# Mutations in a nanobody designed against D-sedoheptulose 7-phosphate isomerase

The target was bacterial D-sedoheptulose 7-phosphate isomerase.

Target sequence: MTGVEALYPFLYAGETDLDAVLAEVRRSTAEKAAEIVALRDSLAGLHGDRLVACARRLAGSFRDGGRLFTFGNGGSSTDAQDLARLFLRPPPPARPLPAFSLPHDVAVLTALANDVGHEVVFARRLAALARPGDIAAGLSTSGGSANLLRAFDEAARLGMVTVGFAGYDGGPMAEAGTVGHLFVVPSSSVHRIQEAQATLYHVLWELTLLALDGGL

Starting nanobody, numbered sequentially along the chain: QVQLVESGGGVVQTGDSLMLSCTVSGHTVSDYNMGWFRQTPRKQREFVAAIHRIFGITIYGNSVKGRFTVSRDNAKNMVYLRMNSLKPEDTAVYFCAVLQYILSAKHLLENVRYWGQGTQVTVSS

Folding the sequences together gives this model.
Amino acid sequence: MTGVEALYPFLYAGETDLDAVLAEVRRSTAEKAAEIVALRDSLAGLHGDRLVACARRLAGSFRDGGRLFTFGNGGSSTDAQDLARLFLRPPPPARPLPAFSLPHDVAVLTALANDVGHEVVFARRLAALARPGDIAAGLSTSGGSANLLRAFDEAARLGMVTVGFAGYDGGPMAEAGTVGHLFVVPSSSVHRIQEAQATLYHVLWELTLLALDGGL
Amino acid sequence: QVQLVESGGGVVQTGDSLMLSCTVSGHTVSDYNMGWFRQTPRKQREFVAAIHRIFGITIYGNSVKGRFTVSRDNAKNMVYLRMNSLKPEDTAVYFCAVLQYILSAKHLLENVRYWGQGTQVTVSS
Repeated sequence: MTGVEALYPFLYAGETDLDAVLAEVRRSTAEKAAEIVALRDSLAGLHGDRLVACARRLAGSFRDGGRLFTFGNGGSSTDAQDLARLFLRPPPPARPLPAFSLPHDVAVLTALANDVGHEVVFARRLAALARPGDIAAGLSTSGGSANLLRAFDEAARLGMVTVGFAGYDGGPMAEAGTVGHLFVVPSSSVHRIQEAQATLYHVLWELTLLALDGGL
Repeated sequence: QVQLVESGGGVVQTGDSLMLSCTVSGHTVSDYNMGWFRQTPRKQREFVAAIHRIFGITIYGNSVKGRFTVSRDNAKNMVYLRMNSLKPEDTAVYFCAVLQYILSAKHLLENVRYWGQGTQVTVSS
């Protein structure tokens, strides 16, 4: 058996081992499905009532003319963009709501960081754009990004509604006191955290729309 | 083929409690948004309660909130509606339903994909 064959024997098995390959795919799929179910059940117990309460608060903000501002770093910046897009350009028949992601361009982010420093890029944008009653929504896998913590400090000072998404144990975001509605995914897998956060903010969007129509 | 069969209806007195059950066959109850609607002879079907497929979040119509509870039992593939503090105004045919989306209370009827057969609840004064 060669070195590569020793590492991946199922790839070098003949057609008589097709059943073994299929069994491994089935087992791996079942394990991933079980992990998703277990995480979902954990989140339901932790966050169900919080999602409803948050959705009511967001609906109140939108009803009063508030706007959603989203932010995050790295992969969470993509999630921030997707969250804002879900509100601003929703699938029919849902009505659009004002939502904006900050910052959304690597070149713009780099220029701001050079002028004002990385820690204040989101906070400075909120200070320039946001008003009391607007919504600040920050996404982080670690819960500890300095620029997010500074942004939530500024959002609280501005009188914004603050919504946070974190992983692990919530990190500094869970202890800051500035995040009024915090959703922690208790996982150490970045991929699992981001998948669960996407499910959480999709449900939050659905419930916010329902609350706006008086159905929540 | 999805089938929804309601049971547990009957005649009760004002202030009583009643539990409706919905047996779901042909689909897994946790894969769908499940709801309860009711209809009186002079009105359109009215939204009563729903349980969202994701996280099991419960949603109630304003007229029943605080009095009714929707729940599901995934192992039995059933949905329940516990109705407490019943009033004569709650008299209706109650329907179990599969909902495609839960986006607007005013348009929930347009989102029903499958209806049950209905069960009568009558609340005497």

All structures and outcomes were computed predictions, and none was measured in an assay.

## Step 1: Isoleucine 57 to valine, serine 104 to aspartate

In terms of predicted binding, isoleucine 57 to valine with serine 104 to aspartate was a setback from the starting design, which remained the baseline. Ile57 in CDR2 had rested against target Gly48, Leu51 and Leu207, and Ser104 in CDR3 had hydrogen-bonded to target Asp213. The variant could not be placed reliably on the target. Reduced hydrophobic packing or repulsion between the two aspartates could have been responsible.

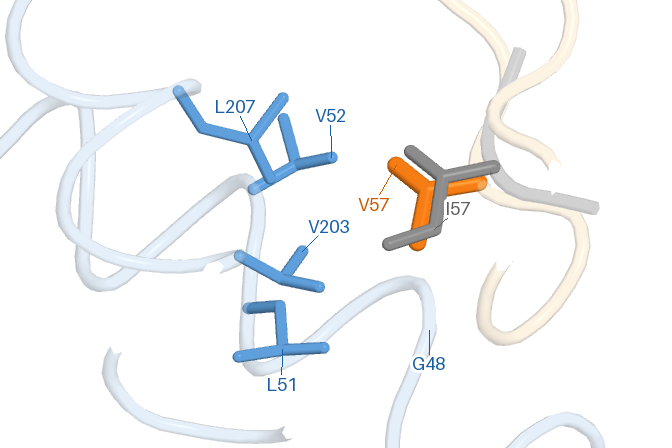
Isoleucine 57 to valine, with the old side chain in gray, the new one in orange, and target Gly48, Leu51 and Leu207 in blue. Here and below, any dashes link polar atoms that lie close in one sampled model; the text counts only contacts that most of the models share.

## Step 2: Lysine 106 to arginine

With lysine 106 to arginine, affinity was expected to stay put, and the baseline was kept. Lys106 in CDR3 had only grazed target Asp213, and arginine made no lasting contact, so little appeared to be at stake.

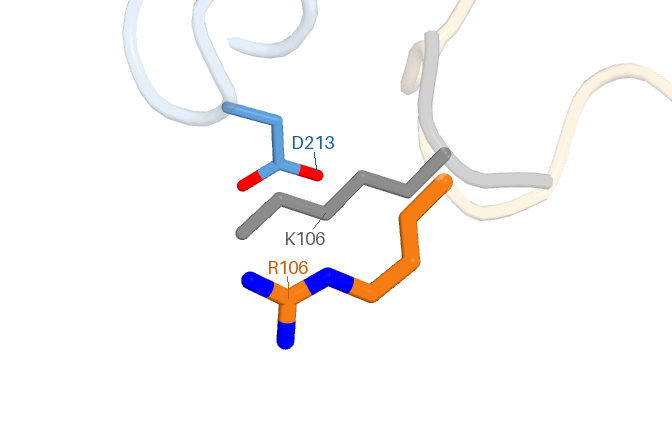
Lysine 106 to arginine, with target Asp213.

## Step 3: Isoleucine 59 to phenylalanine

The modelled effect of isoleucine 59 to phenylalanine on binding was detrimental, and the mutation was dropped. Ile59 in CDR2 had lain against target Leu210 and Leu216, whereas the variant had no dependable bound arrangement. The ring, although hydrophobic, may have been too bulky for this spot.

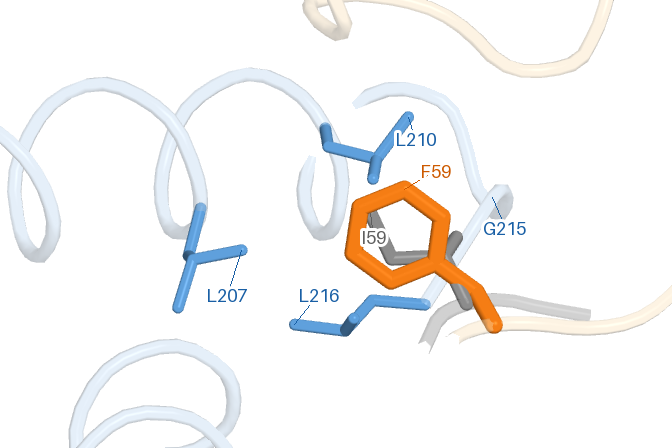
Isoleucine 59 to phenylalanine, with target Leu207, Leu210 and Leu216.

## Step 4: Phenylalanine 55 to isoleucine

The phenylalanine 55 to isoleucine variant was predicted to bind far more avidly than the baseline, and replaced it. Phe55 in CDR2 had contacted target Leu43, Ala44, Leu51, Thr199 and Leu200. Isoleucine instead met Gly48 and Leu207 on the target's helices, and the nanobody shifted.

Binder Asp31 gained a salt bridge to target Arg40, while binder His52 and Tyr101 reached target Val203 and Pro91, respectively. The smaller side chain probably let the nanobody settle so that all three CDRs engaged.

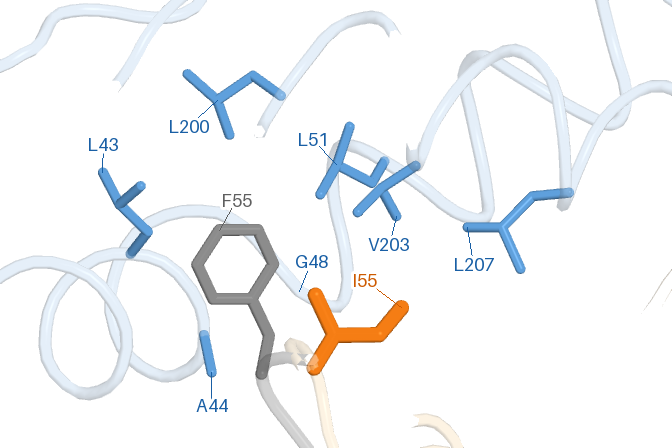
Phenylalanine 55 to isoleucine, with target Leu43, Ala44, Gly48, Leu51 and Leu207.

## Step 5: Isoleucine 102 to valine

Isoleucine 102 to valine left computed binding flat and was not retained. In CDR3, Ile102 had touched target Leu210, whereas valine made a backbone hydrogen bond to target Glu206. Neighboring binder Leu103 gained target Pro93 but lost Ala94, Trp205 and Glu206, so gains and losses may have cancelled.

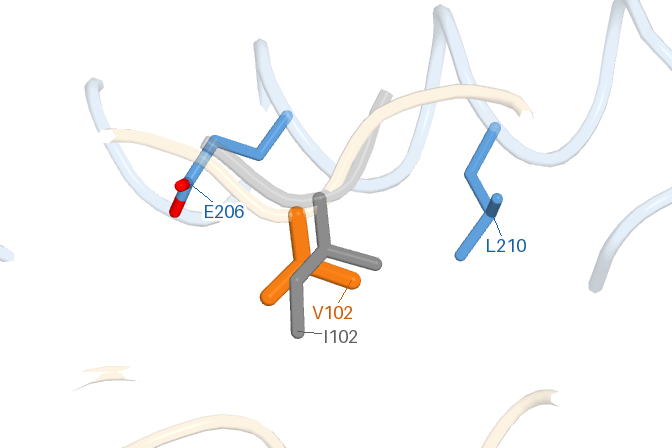
Isoleucine 102 to valine, with target Glu206 and Leu210.

## Step 6: Isoleucine 102 to leucine, leucine 103 to isoleucine

Against the baseline, isoleucine 102 to leucine with leucine 103 to isoleucine gave stronger predicted binding, and both were carried forward. Leu102 exchanged contact with target Leu210 for a backbone hydrogen bond to Glu206. Ile103 preserved the packing against target Ala94, Trp205, Glu206 and Leu209 and the backbone hydrogen bond with Leu210, and added Pro93. Binder Lys106 came against target Asp213, while binder Tyr101 left target Glu206.

Unlike in step 5, the new hydrogen bond cost no packing at position 103. This may explain the gain, although neither mutation could be credited alone.

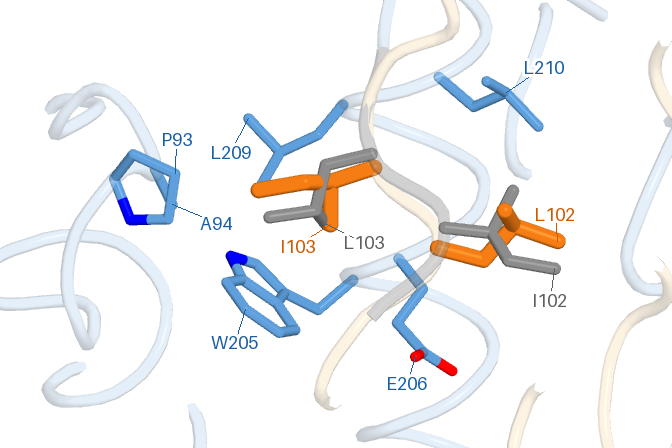
Isoleucine 102 to leucine and leucine 103 to isoleucine, with target Pro93, Ala94, Trp205, Glu206, Leu209 and Leu210.

## Step 7: Histidine 107 to leucine

For modelled binding, histidine 107 to leucine was an improvement, and it joined the baseline. Neither residue at this CDR3 position held a contact with the target, suggesting an indirect effect on the loop's shape. Binder Lys106 formed a salt bridge with target Asp213, binder Tyr101 regained target Glu206, and binder Leu108 reached target Pro93. Meanwhile, binder Asn33 lost its hydrogen bond to Glu206, and binder Ser104 its packing against Asp213.

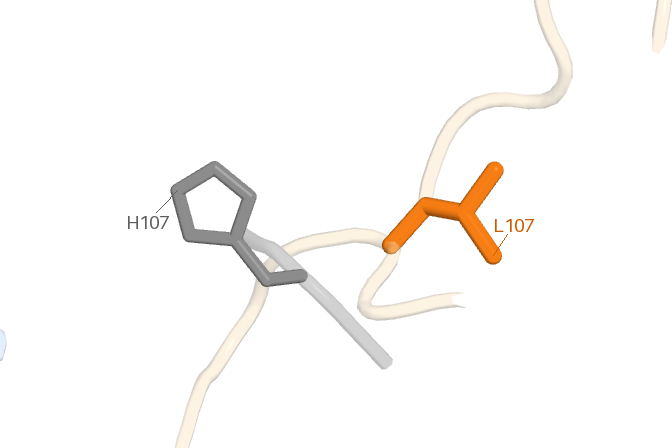
Histidine 107 to leucine, with no target residue near enough to be drawn.

## Step 8: Arginine 53 to tryptophan, lysine 106 to arginine

With arginine 53 to tryptophan and lysine 106 to arginine, affinity was expected to decrease, so neither was kept. Arg53 in CDR2 had made no consistent contact, whereas tryptophan lay against target Arg40 and Thr199. Arg106 preserved the salt bridge to target Asp213. Contacts were also added elsewhere, including the hydrogen bond from binder Asn33 to target Glu206, leaving the decline unexplained.

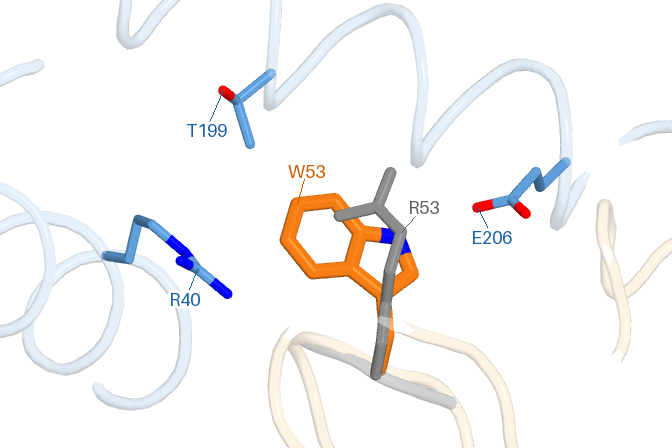
Arginine 53 to tryptophan, with target Arg40, Thr199 and Glu206.

## Step 9: Arginine 53 to tryptophan, arginine 113 to isoleucine

The predicted effect of arginine 53 to tryptophan with arginine 113 to isoleucine was unfavorable, and the baseline stood. Trp53 touched target Thr199, while position 113 in CDR3 engaged the target in neither form. Binder Asn33 again bonded to target Glu206, but binder Leu108 lost target Pro93. The tryptophan shared with step 8 was a plausible cause, though not an isolated one.

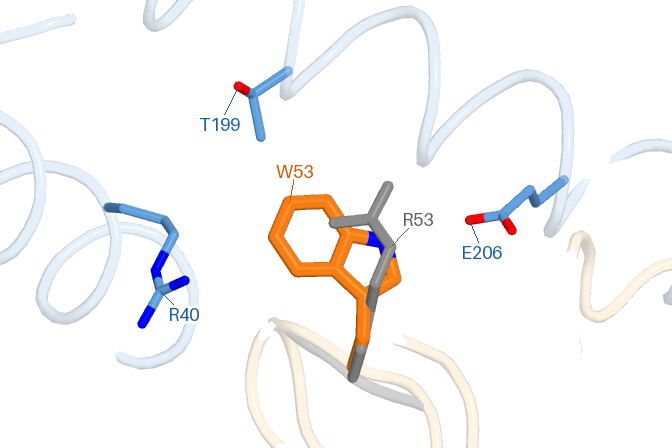
Arginine 53 to tryptophan, shown beside target Arg40, Thr199 and Glu206.

## Step 10: Threonine 28 to serine, arginine 53 to tryptophan

The variant combining threonine 28 to serine with arginine 53 to tryptophan was predicted to bind less avidly than the baseline and was set aside. Position 28 in CDR1 had no stable contact before or after. Trp53 again met target Arg40 and Thr199, and the binder's Asn33 hydrogen bond returned, while binder Asn111 lost target Pro93.

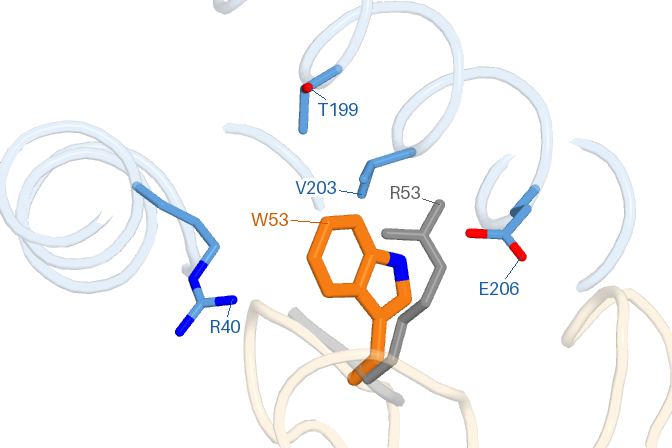
Arginine 53 to tryptophan, with target Arg40, Thr199, Val203 and Glu206.

## Step 11: Lysine 106 to arginine

Lysine 106 to arginine alone left computed binding level with the baseline, and lysine was kept. Both residues formed the salt bridge to target Asp213, so the positive charge appeared to matter more than the group carrying it.

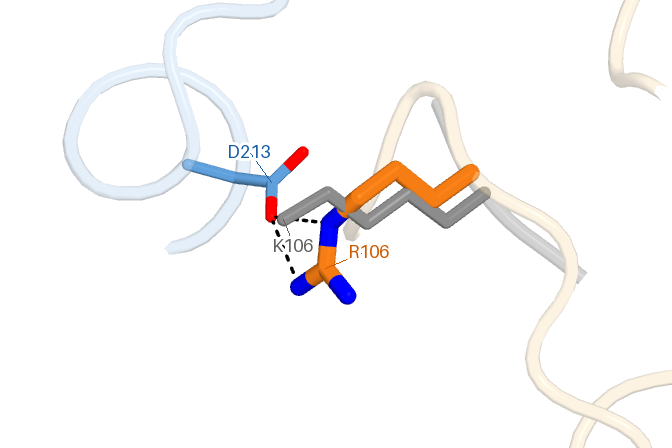
Lysine 106 to arginine, shown beside target Asp213.

## Step 12: Isoleucine 59 to phenylalanine

Compared with the baseline, isoleucine 59 to phenylalanine gave far weaker predicted binding and was discarded. Both side chains contacted target Leu210, but the CDR3 contacts changed. Binder Lys106 lost its salt bridge to target Asp213 and binder Leu108 lost target Pro93, although binder Ser104 and Ile103 gained packing against those respective residues. The larger ring may have disturbed how CDR3 sat on the target.

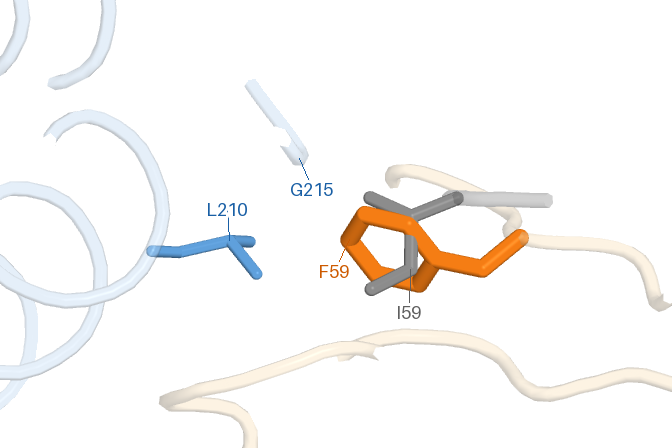
Isoleucine 59 to phenylalanine, with target Leu210 and Gly215.

## Step 13: Arginine 53 to tryptophan

In terms of predicted binding, arginine 53 to tryptophan alone was a loss, and arginine stayed. Tryptophan reached target Thr199 and binder Asn33 bonded to target Glu206, but binder Ile55 lost target Ala44. The tryptophan was thus sufficient for a decline and probably contributed in steps 8 to 10. No lost contact was common to these variants, so the mechanism remained unclear.

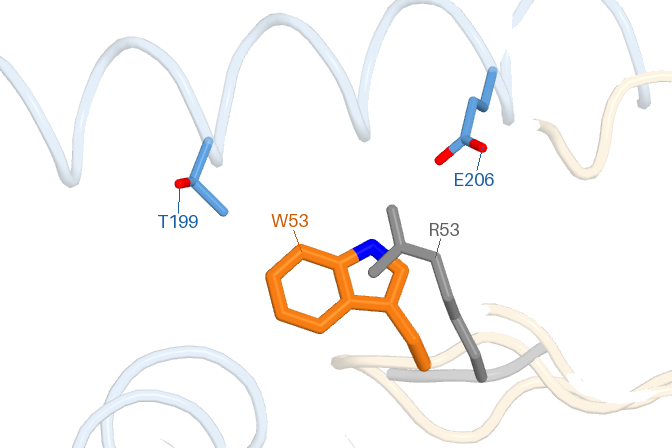
Arginine 53 to tryptophan, with target Thr199 and Glu206.

## Step 14: Isoleucine 59 to tyrosine, glutamate 110 to arginine

With isoleucine 59 to tyrosine and glutamate 110 to arginine, affinity was expected to fall sharply, and neither was adopted. Position 59 still touched target Leu210, and position 110 in CDR3 still touched target Pro93. Despite new packing by binder Ser104 and Leu107, binder Lys106 lost its salt bridge, and binder Leu108 and Asn111 left Pro93. The resemblance to step 12 pointed to the aromatic ring, although the charge reversal could have contributed.

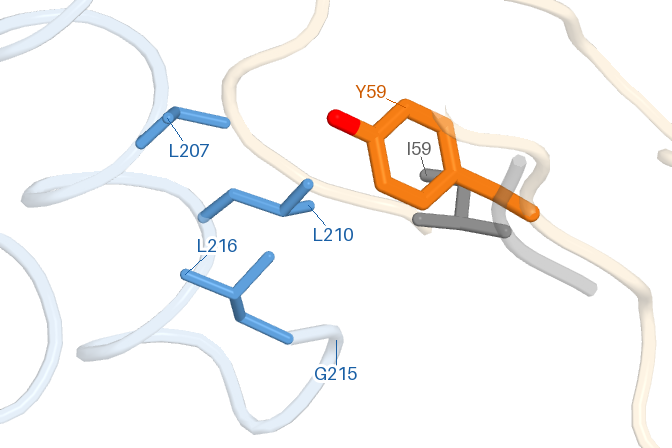
Isoleucine 59 to tyrosine, with target Leu207, Leu210, Gly215 and Leu216.

## The final design and the target's preferences

The best design came from step 7 and carried phenylalanine 55 to isoleucine, isoleucine 102 to leucine, leucine 103 to isoleucine and histidine 107 to leucine. Its predicted binding was far better than that of the starting design, and its interface was modelled with confidence.

Final sequence: QVQLVESGGGVVQTGDSLMLSCTVSGHTVSDYNMGWFRQTPRKQREFVAAIHRIIGITIYGNSVKGRFTVSRDNAKNMVYLRMNSLKPEDTAVYFCAVLQYLISAKLLLENVRYWGQGTQVTVSS

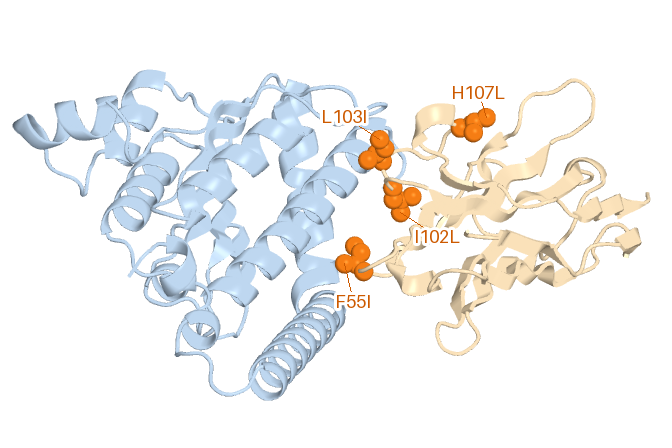
The final complex, with the target in pale blue, the nanobody in pale orange and the mutated side chains as orange spheres.

The predictions favored medium-sized aliphatic side chains against the target's hydrophobic surface: binder Ile55 on target Ala44, Val203 and Leu207, binder Ile59 on target Leu210, and binder Ile103 on target Ala94 and Leu209. Binder Tyr101 covered target Pro91 and Trp205, while binder Leu108, Glu110 and Asn111 gathered at target Pro93. Leucine was preferred to histidine at binder position 107, apparently indirectly.

The favored design also gave the target's charged residues suitable partners. Target Arg40 paired with acidic binder Asp31, and target Glu206 formed hydrogen bonds with binder His52 and the Leu102 backbone. Target Asp213 was held by binder Ser104, the Ala105 backbone and a positive charge at 106, where lysine and arginine served about equally.

The predictions disfavored phenylalanine at binder position 55, tryptophan at 53 and aromatic rings at 59, as well as valine at 57 combined with aspartate at 104. Extra bulk or additional contacts did not by themselves improve predicted binding.